Student: The target is the divalent-cation tolerance protein CutA from Planctomycetota: MSDSPHVDTESEVVLVLSTFSDLATAETCAKHLVEHSNAACVQIDGPIRSVYQWKGDIQTDEEFRLLVKTSPESLDECVTALKQHHPYELPEIVVLHAHASAAYASWVTEQTSGRK

The starting design is an antibody Fv: VH: EVQLQQSGAELVRAGSSVKMSCKASGYTYSKQYYNWVKQRPGQGLEWIGYIKTGNGETKYNEKFKGKTTLTVDKSSSTAYMQLRSLTSEDSAVYFCARTLNSRFTGALGYWGQGTTLTVSS VL: DIQMTQTTSSLSASLGDRVTISCRASQDIYKHLNWYQQKPDGTVKLLIYYASSLFSGVPSRFSGSGSGTDYSLTISNLEQEDIATYFCQQSYGSTDTFGGGTKLEIK

Structure prediction before any mutation:
């Protein structure tokens, strides 16, 4: 067996999910993360409907979702930057570790390594 | 970083109305709740209600329904509270405060300096 | 409405002491309990949210605990700037309510 599935750390990417109340602030944060090599790519989705209970009432808000693609190595700096540029004091930040194709994971690592 | 600047002290006659303001620094986001809190001299704190910036939705403490109207001007980042049919019982310091922007707490994270209202007979 | 009771209205302590301020809710508030400090000049600041979470910029000598109906604020190593009135507040229900406050003095 000369080839095995590429499930090592070089095939991994990290996804960070967060939500924003306004498209403009979501776009500003996304641009910052890419420009400073905290993320290789940030996708913005929305508007979405967020439904939750708050202070005894069901709330429905329009929000925008960020899907941040970063490397395991850059995750901590990425989350720090995301918090610093997030308008919410207590934002949703959910981290998912995933496997990706080797070429994509390599590109994500390159974009977040500081070699730009 | 967040600062709430309230309008100055008011001296008004009983039976009249007053409108006070609370200006937030910076951009006003659509998911922010501006609260008003009453404190009579030497007394504790009493929640009046809130207004949500994005859609103008309000919630009032039942004790203040009919006494108060909350509004917001998103373009100027300013929340307003109007009190009507003033009596001496309305003499107090009125604070504005913004909730933390979160889904799991309604804590009042940022407070203005307070506006003193004195109602003369 | 949910009543919040602070049975101690006034408390005197020495610099360096450990002080505990209690707050009781009239029903379970599921840790939706917040603590505020009001300085003598009237300024109000959030200290603790969600029973035990320290707000940004608040010194680590402040801590909160509790669940259900019983909550407390602890100040370790009391300092001069801690002279203030401390209020608990529930934000579980649709109508926020505050405790009556506990005035802390340094003797």
């Amino acid at each position: 067996m000369s080839d095995s599935p590429h499930v090592d750390t070089e095939s991994e990417v990290v996804l960070v999910l967060s939500t924003f109340s306004d498209l403009a602030t979501a776009e500003t944060c996304a641009k910052h993360l890419v420009e400073h090599s905290n993320a290789a790519c940030v996708q913005i989705d929305g508007p979405i409907r967020s439904v939750y209970q708050w202070k005894g009432d069901i709330q429905t808000d329009e929000e925008f979702r960020l899907l941040v693609k970063t490397s395991p190595e850059s995750l901590d700096e990425c989350v720090t930057a995301l918090k610093q540029h997030h308008p919410y004091e207590l934002p949703e930040i959910v981290v998912l570790h995933a496997h990706a194709s080797a070429a994509y994971a390599s590109w994500v690592t390159e974009q977040t390594s500081g070699r730009k | 970083e967040v600062q709430l600047q309230q309008s100055g002290a008011e001296l008004v006659r009983a039976g009249s109305s007053v409108k006070m303001s609370c200006k937030a620094s910076g951009y006003t986001y659509s998911k922010q709740y501006y609260n008003w809190v009453k404190q009579r001299p030497g007394q504790g704190l009493e929640w009046i209600g809130y207004i949500k910036t994005g859609n103008g939705e309000t919630k009032y403490n039942e004790k203040f329904k009919g006494k108060t109207t909350l509004t917001v001007d998103k373009s100027s980042s300013t929340a307003y509270m109007q009190l009507r049919s003033l009596t001496s019982e309305d003499s107090a310091v009125y604070f504005c405060a913004r909730t933390l922007n979160s889904r799991f707490t309604g804590a009042l994270g940022y407070w203005g300096q307070g506006t003193t209202l004195t109602v003369s007979s | 409405d949910i009543q919040m009771t602070q049975t101690t209205s006034s408390l005197s302590a020495s610099l360096g002491d450990r002080v505990t301020i209690s707050c009781r809710a009239s029903q379970d508030i599921y840790k939706h309990l917040n603590w505020y400090q009001q300085k003598p000049d009237g300024t109000v600041k959030l200290l603790i949210y969600y029973a035990s979470s320290l707000f940004s910029g608040v010194p680590s000598r402040f801590s909160g605990s509790g669940s259900g109906t019983d909550y407390s604020l602890t100040i370790s190593n009391l300092e001069q700037e801690d002279i203030a009135t401390y209020f608990c507040q529930q934000s579980y229900g649709s109508t926020d309510t505050f405790g009556g406050g506990t005035k802390l003095e340094i003797k």

Where do they meet, numbering each chain sequentially?

Tutor: Heavy CDR-H3 lies against the target loop carrying Y88, E89 and L90, and reaches Y52 and E63 on the strands. Several heavy side chains surround target W54, with the light chain beside K55 and G56. CDR-H1 meets D22 and T25. All structures and outcomes here come from a prediction model, so real binding may differ.

Student: The first trial changes heavy Y to I at position 29 and light Y to E at position 49. What happens?

Tutor: Heavy Y29 rests on target T25 and P87, and light Y49 on L90. The variant is a poorer predicted binder. I29 shifts to Y88, E49 hardly reaches L90, and heavy S30 loses its hydrogen bond to D22. A carboxylate is probably poor cover for leucine.

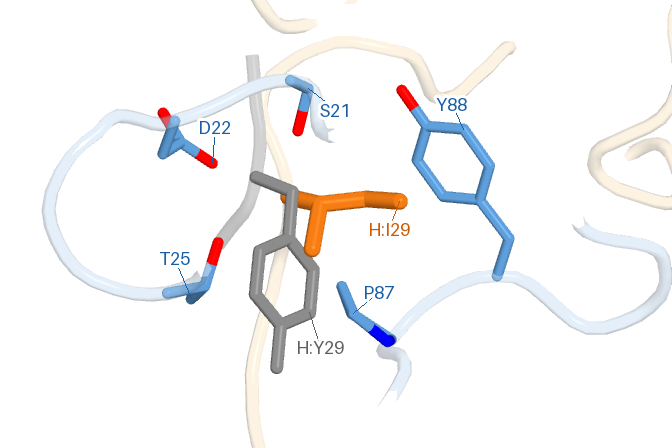
Heavy Y to I at position 29 near target T25, P87 and Y88, with old side chains gray, new ones orange and target residues blue. The close-ups each come from a single predicted structure, whose polar contacts are dashed; the description keeps to bonds found in a majority of the models.

Student: What about heavy Y to F at position 33 and N to D at position 101?

Tutor: Y33 lies against target W54 and hydrogen-bonds to Q59, while N101 contacts Y88 and binds E89 and L90 through backbone bonds. This gives a poorer predicted binder. F33 lacks the hydroxyl for Q59, and D101 loses the L90 bond. Added negative charge near E89 may also hurt.

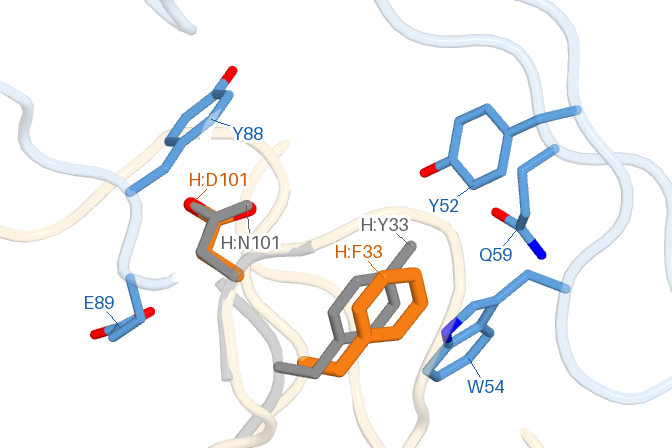
Heavy Y to F at position 33 and N to D at position 101, with target W54, Q59, Y88 and E89.

Student: Next come heavy Y to H at position 27, K to S at position 52 and F to P at position 104, plus light Y to M at position 92.

Tutor: Heavy Y27 touches target T25, K52 pairs with D61, and F104 covers L90. Light Y92 makes a backbone bond with G56. The result is a poorer predicted binder. M92 keeps its bond, but H27 and S52 lose contact and P104 only grazes the target. Any of these losses could matter.

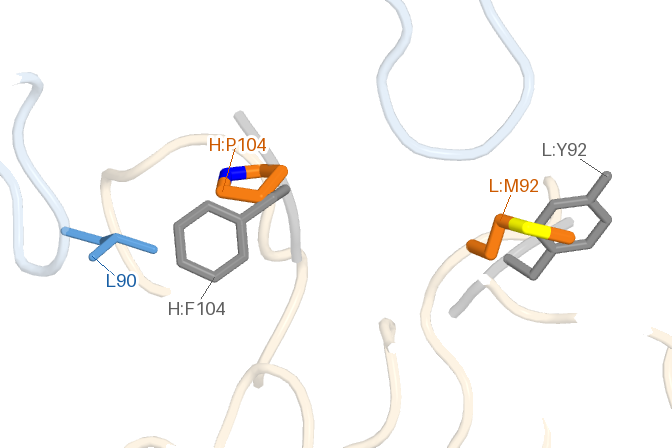
Heavy F to P at position 104 and light Y to M at position 92, with target L90.

Student: And heavy Y to D at position 29 with N to K at position 101?

Tutor: Y29 sits on target T25 and P87, and N101 runs along Y88 to L90. This is a better predicted binder and becomes the baseline. D29 hydrogen-bonds to S21 and touches Y88, despite the like charge of nearby D22. K101 adds a backbone bond with E89, and its charge may suit this acidic site. Either substitution could be responsible.

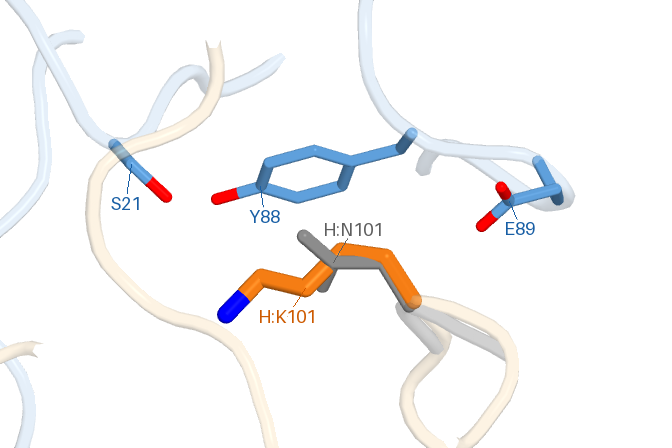
Heavy N to K at position 101, with target S21, Y88 and E89.

Student: Now four heavy substitutions: Y to N at position 27, Y to I at position 50, R to Y at position 98 and R to K at position 103.

Tutor: Y27 bonds to the target's P87 backbone, Y50 leans on W54, R98 pairs with E89, and R103 meets Y52 and E63. Together they yield a far poorer predicted binder. N27 and Y98 make no lasting contact, and I50 moves to K55. K103 keeps both partners and adds T19, so I suspect the other changes, especially the lost E89 salt bridge.

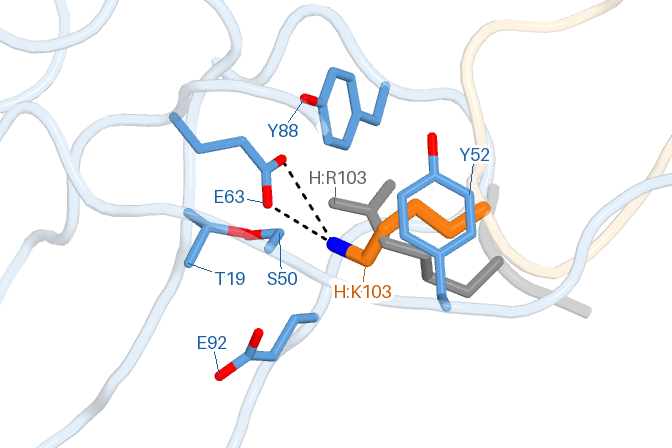
Heavy R to K at position 103, with target T19, Y52 and E63.

Student: How do heavy S to N at position 102 and F to I at position 104 fare?

Tutor: Both original residues lie against target L90. The pair makes a much poorer predicted binder. Both replacements still touch L90, and only a heavy S30 backbone bond to D22 disappears, so the contacts leave the size of the drop unexplained.

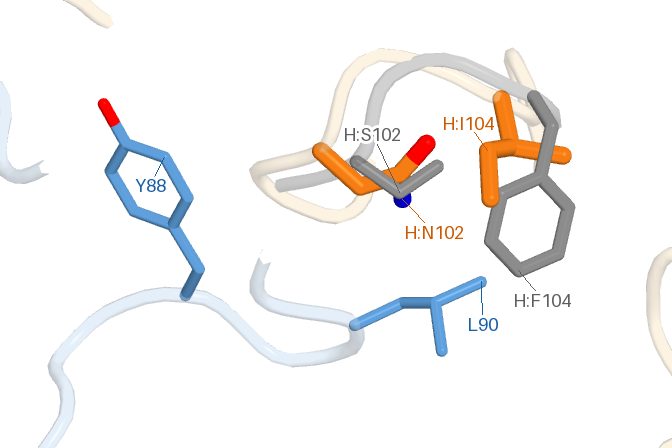
Heavy S to N at position 102 and F to I at position 104, with target Y88 and L90.

Student: Suppose heavy S to V at position 102 comes with light Y to L at position 92.

Tutor: S102 touches target L90, while light Y92 now only brushes K55 and G56. Here the design is a far poorer predicted binder. V102 contacts E89 and L90, and L92 bonds to the G56 backbone, but light Y49 leaves L90. Extra bulk at heavy 102 may disturb the loop's fit.

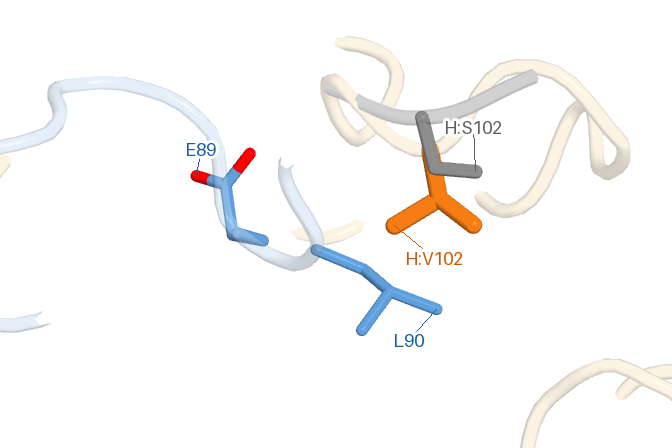
Heavy S to V at position 102, with target E89 and L90.

Student: What follows from heavy K to F at position 52 and L to T at position 100?

Tutor: K52 forms a salt bridge with target D61, and L100 rests against E89. A poorer predicted binder results. T100 touches E89 and L90, but F52 scarcely meets D61, which heavy K31 picks up. Heavy Y33 loses its Q59 bond and Y50 leaves W54, suggesting that the ring unsettles its neighbours.

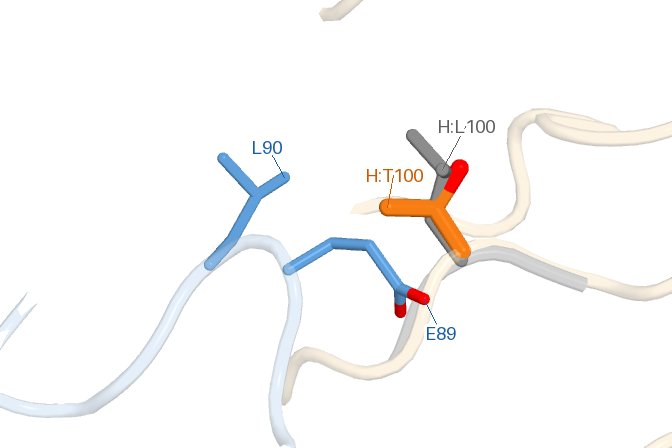
Heavy L to T at position 100, with target E89 and L90.

Student: Then heavy D to E at position 29 and Y to G at position 33?

Tutor: D29 engages target S21 and Y88, and Y33 engages W54 and Q59. This one is a much poorer predicted binder. Neither new residue holds a contact, and heavy S30 releases D22. Glycine removes a ring from beside W54, while glutamate may be too long for the S21 bond.

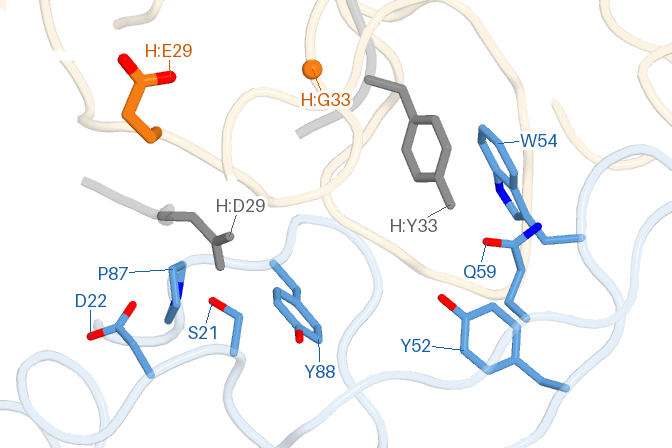
Heavy D to E at position 29 and Y to G at position 33, with target S21, W54 and Q59.

Student: Consider heavy R to K at position 103 with light G to V at position 93.

Tutor: R103 lies on target Y52 and pairs with E63, whereas light G93 just skims K55. The variant is a better predicted binder, so both substitutions join the baseline. K103 preserves both contacts, and V93 lightly touches K55 and G56. Lysine evidently can serve here, but such similar contacts do not explain the gain.

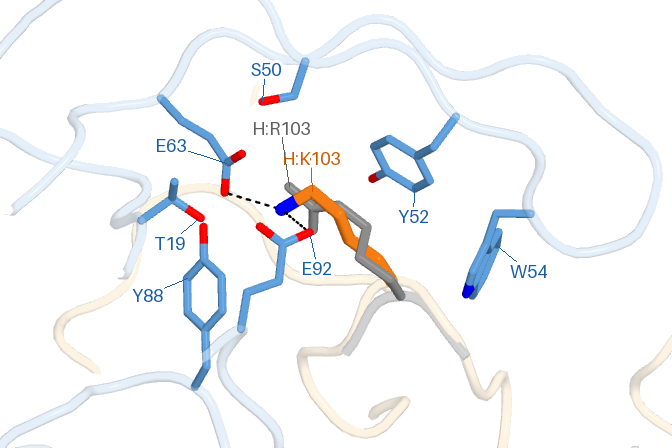
Heavy R to K at position 103, with target Y52 and E63.

Student: What of heavy D to Y at position 29 and light V to T at position 93?

Tutor: D29 bonds to target S21 and touches Y88, and V93 sits at the edge of K55 and G56. Against the baseline, this is a poorer predicted binder. Y29 contacts P87 and bonds to its backbone, and T93 makes a backbone bond to K55. These additions may not repay the lost S21 bond.

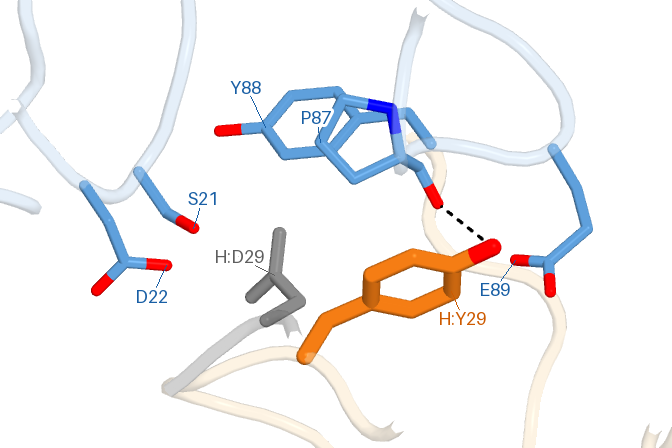
Heavy D to Y at position 29, with target S21, P87 and Y88.

Student: Take heavy Y to I at position 34, Y to L at position 50, S to G at position 102 and F to I at position 104.

Tutor: Y34 has no stable target contact, Y50 touches W54, and S102 and F104 touch L90. The combination is a better predicted binder and is the new baseline. I34 stays off the target, L50 keeps W54, and I104 keeps L90. G102 makes little contact, while heavy L100 gains L90 and K52 loses D61. Since I104 fared badly alongside N102, glycine may give the loop room, though no substitution is isolated.

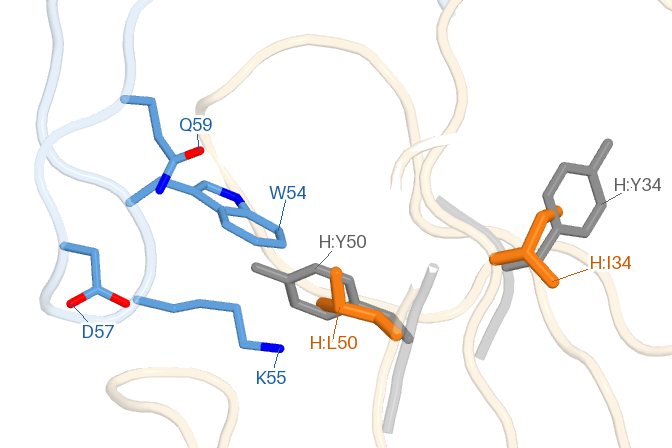
Heavy Y to I at position 34 and Y to L at position 50, with target W54 and K55.

Student: How about heavy S to R at position 30 and G to E at position 102?

Tutor: S30 makes two hydrogen bonds to target D22, and G102 grazes Y88 and L90. They produce a far poorer predicted binder. R30 loses both bonds despite its complementary charge. E102 presses on L90 while heavy I104 loses that contact, again suggesting that position 102 has little room.

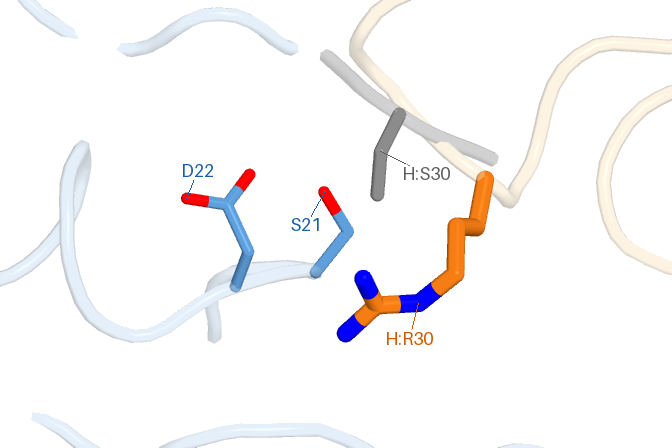
Heavy S to R at position 30, with target S21 and D22.

Student: And heavy K to S at position 31 with K to Y at position 52?

Tutor: K31 touches target S21 and bonds to the E62 backbone, and K52 now bonds to Q59. The design is a poorer predicted binder, with neither replacement keeping a contact. The lysines probably supply both reach and favorable charge.

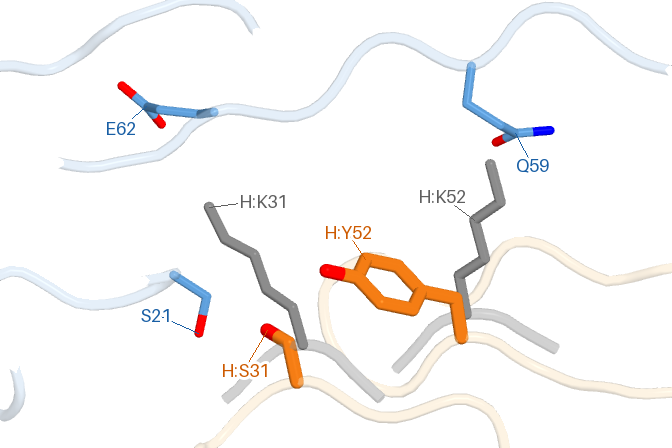
Heavy K to S at position 31 and K to Y at position 52, with target S21, Q59 and E62.

Student: What do heavy G to E at position 106 and light S to R at position 91 do?

Tutor: Both original residues are just within reach of target K55, and G106 also of W54. This is a much poorer predicted binder. E106 presses against both, R91 brings positive charge beside K55, and heavy T105 loses its backbone bond to W54. Crowding and repulsion likely outweigh the light chain's new backbone bonds to K55.

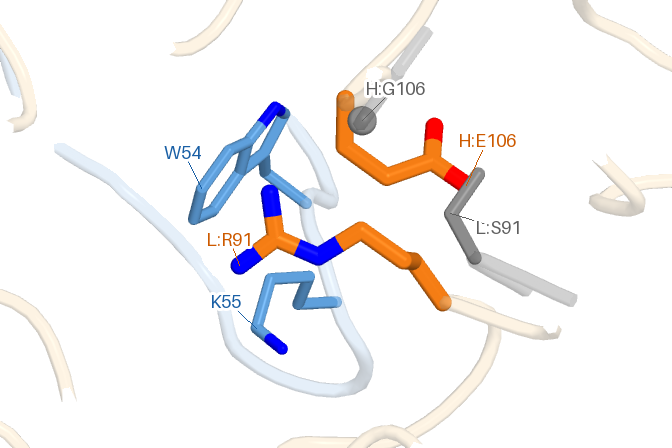
Heavy G to E at position 106 and light S to R at position 91, with target W54 and K55.

Student: Next are heavy Y to W at position 33 and L to I at position 50, with light Y to R at position 49 and V to I at position 93.

Tutor: Heavy Y33 and L50 flank target W54, with Y33 also bonding to Q59. Light Y49 covers L90, and V93 brushes K55 and G56. The outcome is a poorer predicted binder. The packing partners persist, but W33 lacks the Q59 bond, a plausible cost.

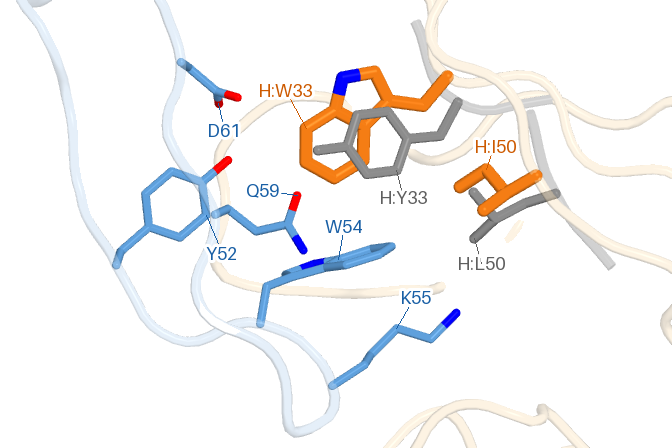
Heavy Y to W at position 33 and L to I at position 50, with target W54 and Q59.

Student: What about heavy T to L at position 99 and Y to E at position 110, with light S to M at position 91 and Y to S at position 92?

Tutor: Heavy T99 touches target W54 and Y110 touches E89, while both light residues skim K55. These leave a far poorer predicted binder. L99 keeps W54 and the light contacts stay faint, but E110 faces the like charge of E89. Heavy T105 also loses its W54 bond, and L100 leaves L90. Repulsion and a displaced loop probably contribute.

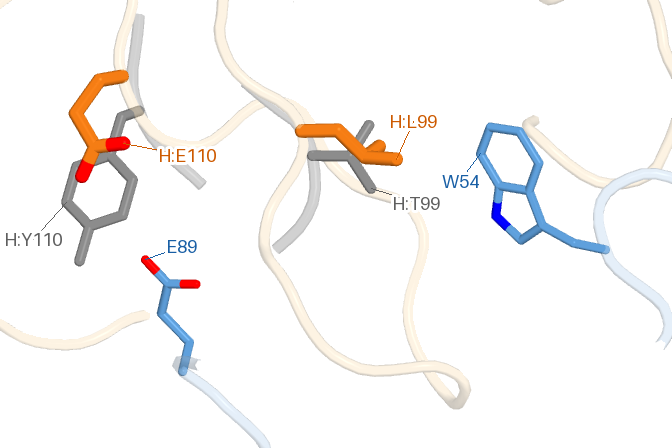
Heavy T to L at position 99 and Y to E at position 110, with target W54 and E89.

Student: Which design comes out best overall?

Tutor: The baseline carrying heavy D29, I34, L50, K101, G102, K103 and I104, plus light V93: VH: EVQLQQSGAELVRAGSSVKMSCKASGYTDSKQYINWVKQRPGQGLEWIGLIKTGNGETKYNEKFKGKTTLTVDKSSSTAYMQLRSLTSEDSAVYFCARTLKGKITGALGYWGQGTTLTVSS VL: DIQMTQTTSSLSASLGDRVTISCRASQDIYKHLNWYQQKPDGTVKLLIYYASSLFSGVPSRFSGSGSGTDYSLTISNLEQEDIATYFCQQSYVSTDTFGGGTKLEIK

It is a far better predicted binder than the start, with a confidently modelled interface.

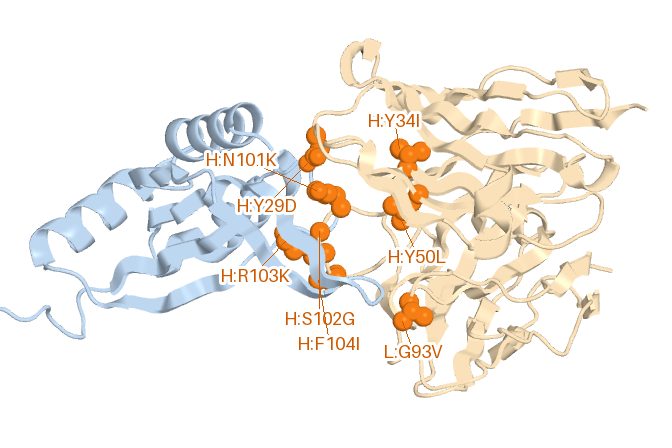
The final complex, with the target pale blue, the binder pale orange and side chains that differ from the start as orange spheres.

Student: So what does this target want?

Tutor: The predictions favor nonpolar cover for target W54 and L90. Heavy Y33, L50 and T99 surround W54, with the Y33 hydroxyl reaching Q59. Heavy L100, I104 and light Y49 cover L90. Backbone bonds from heavy K101 and T105 anchor CDR-H3.

They also favor complementary charges: heavy R98 for target E89, K103 for E63 and K59 for D57, plus light D96 for K55. Short polar residues at heavy 29 and 30 suit S21 and D22, and lysines at heavy 31 and 52 reach the strands.

They disfavor bulk at heavy 102 and 106, acids near target E89 or L90, and positive charge beside K55. Because substitutions always come in groups, each preference remains an inference.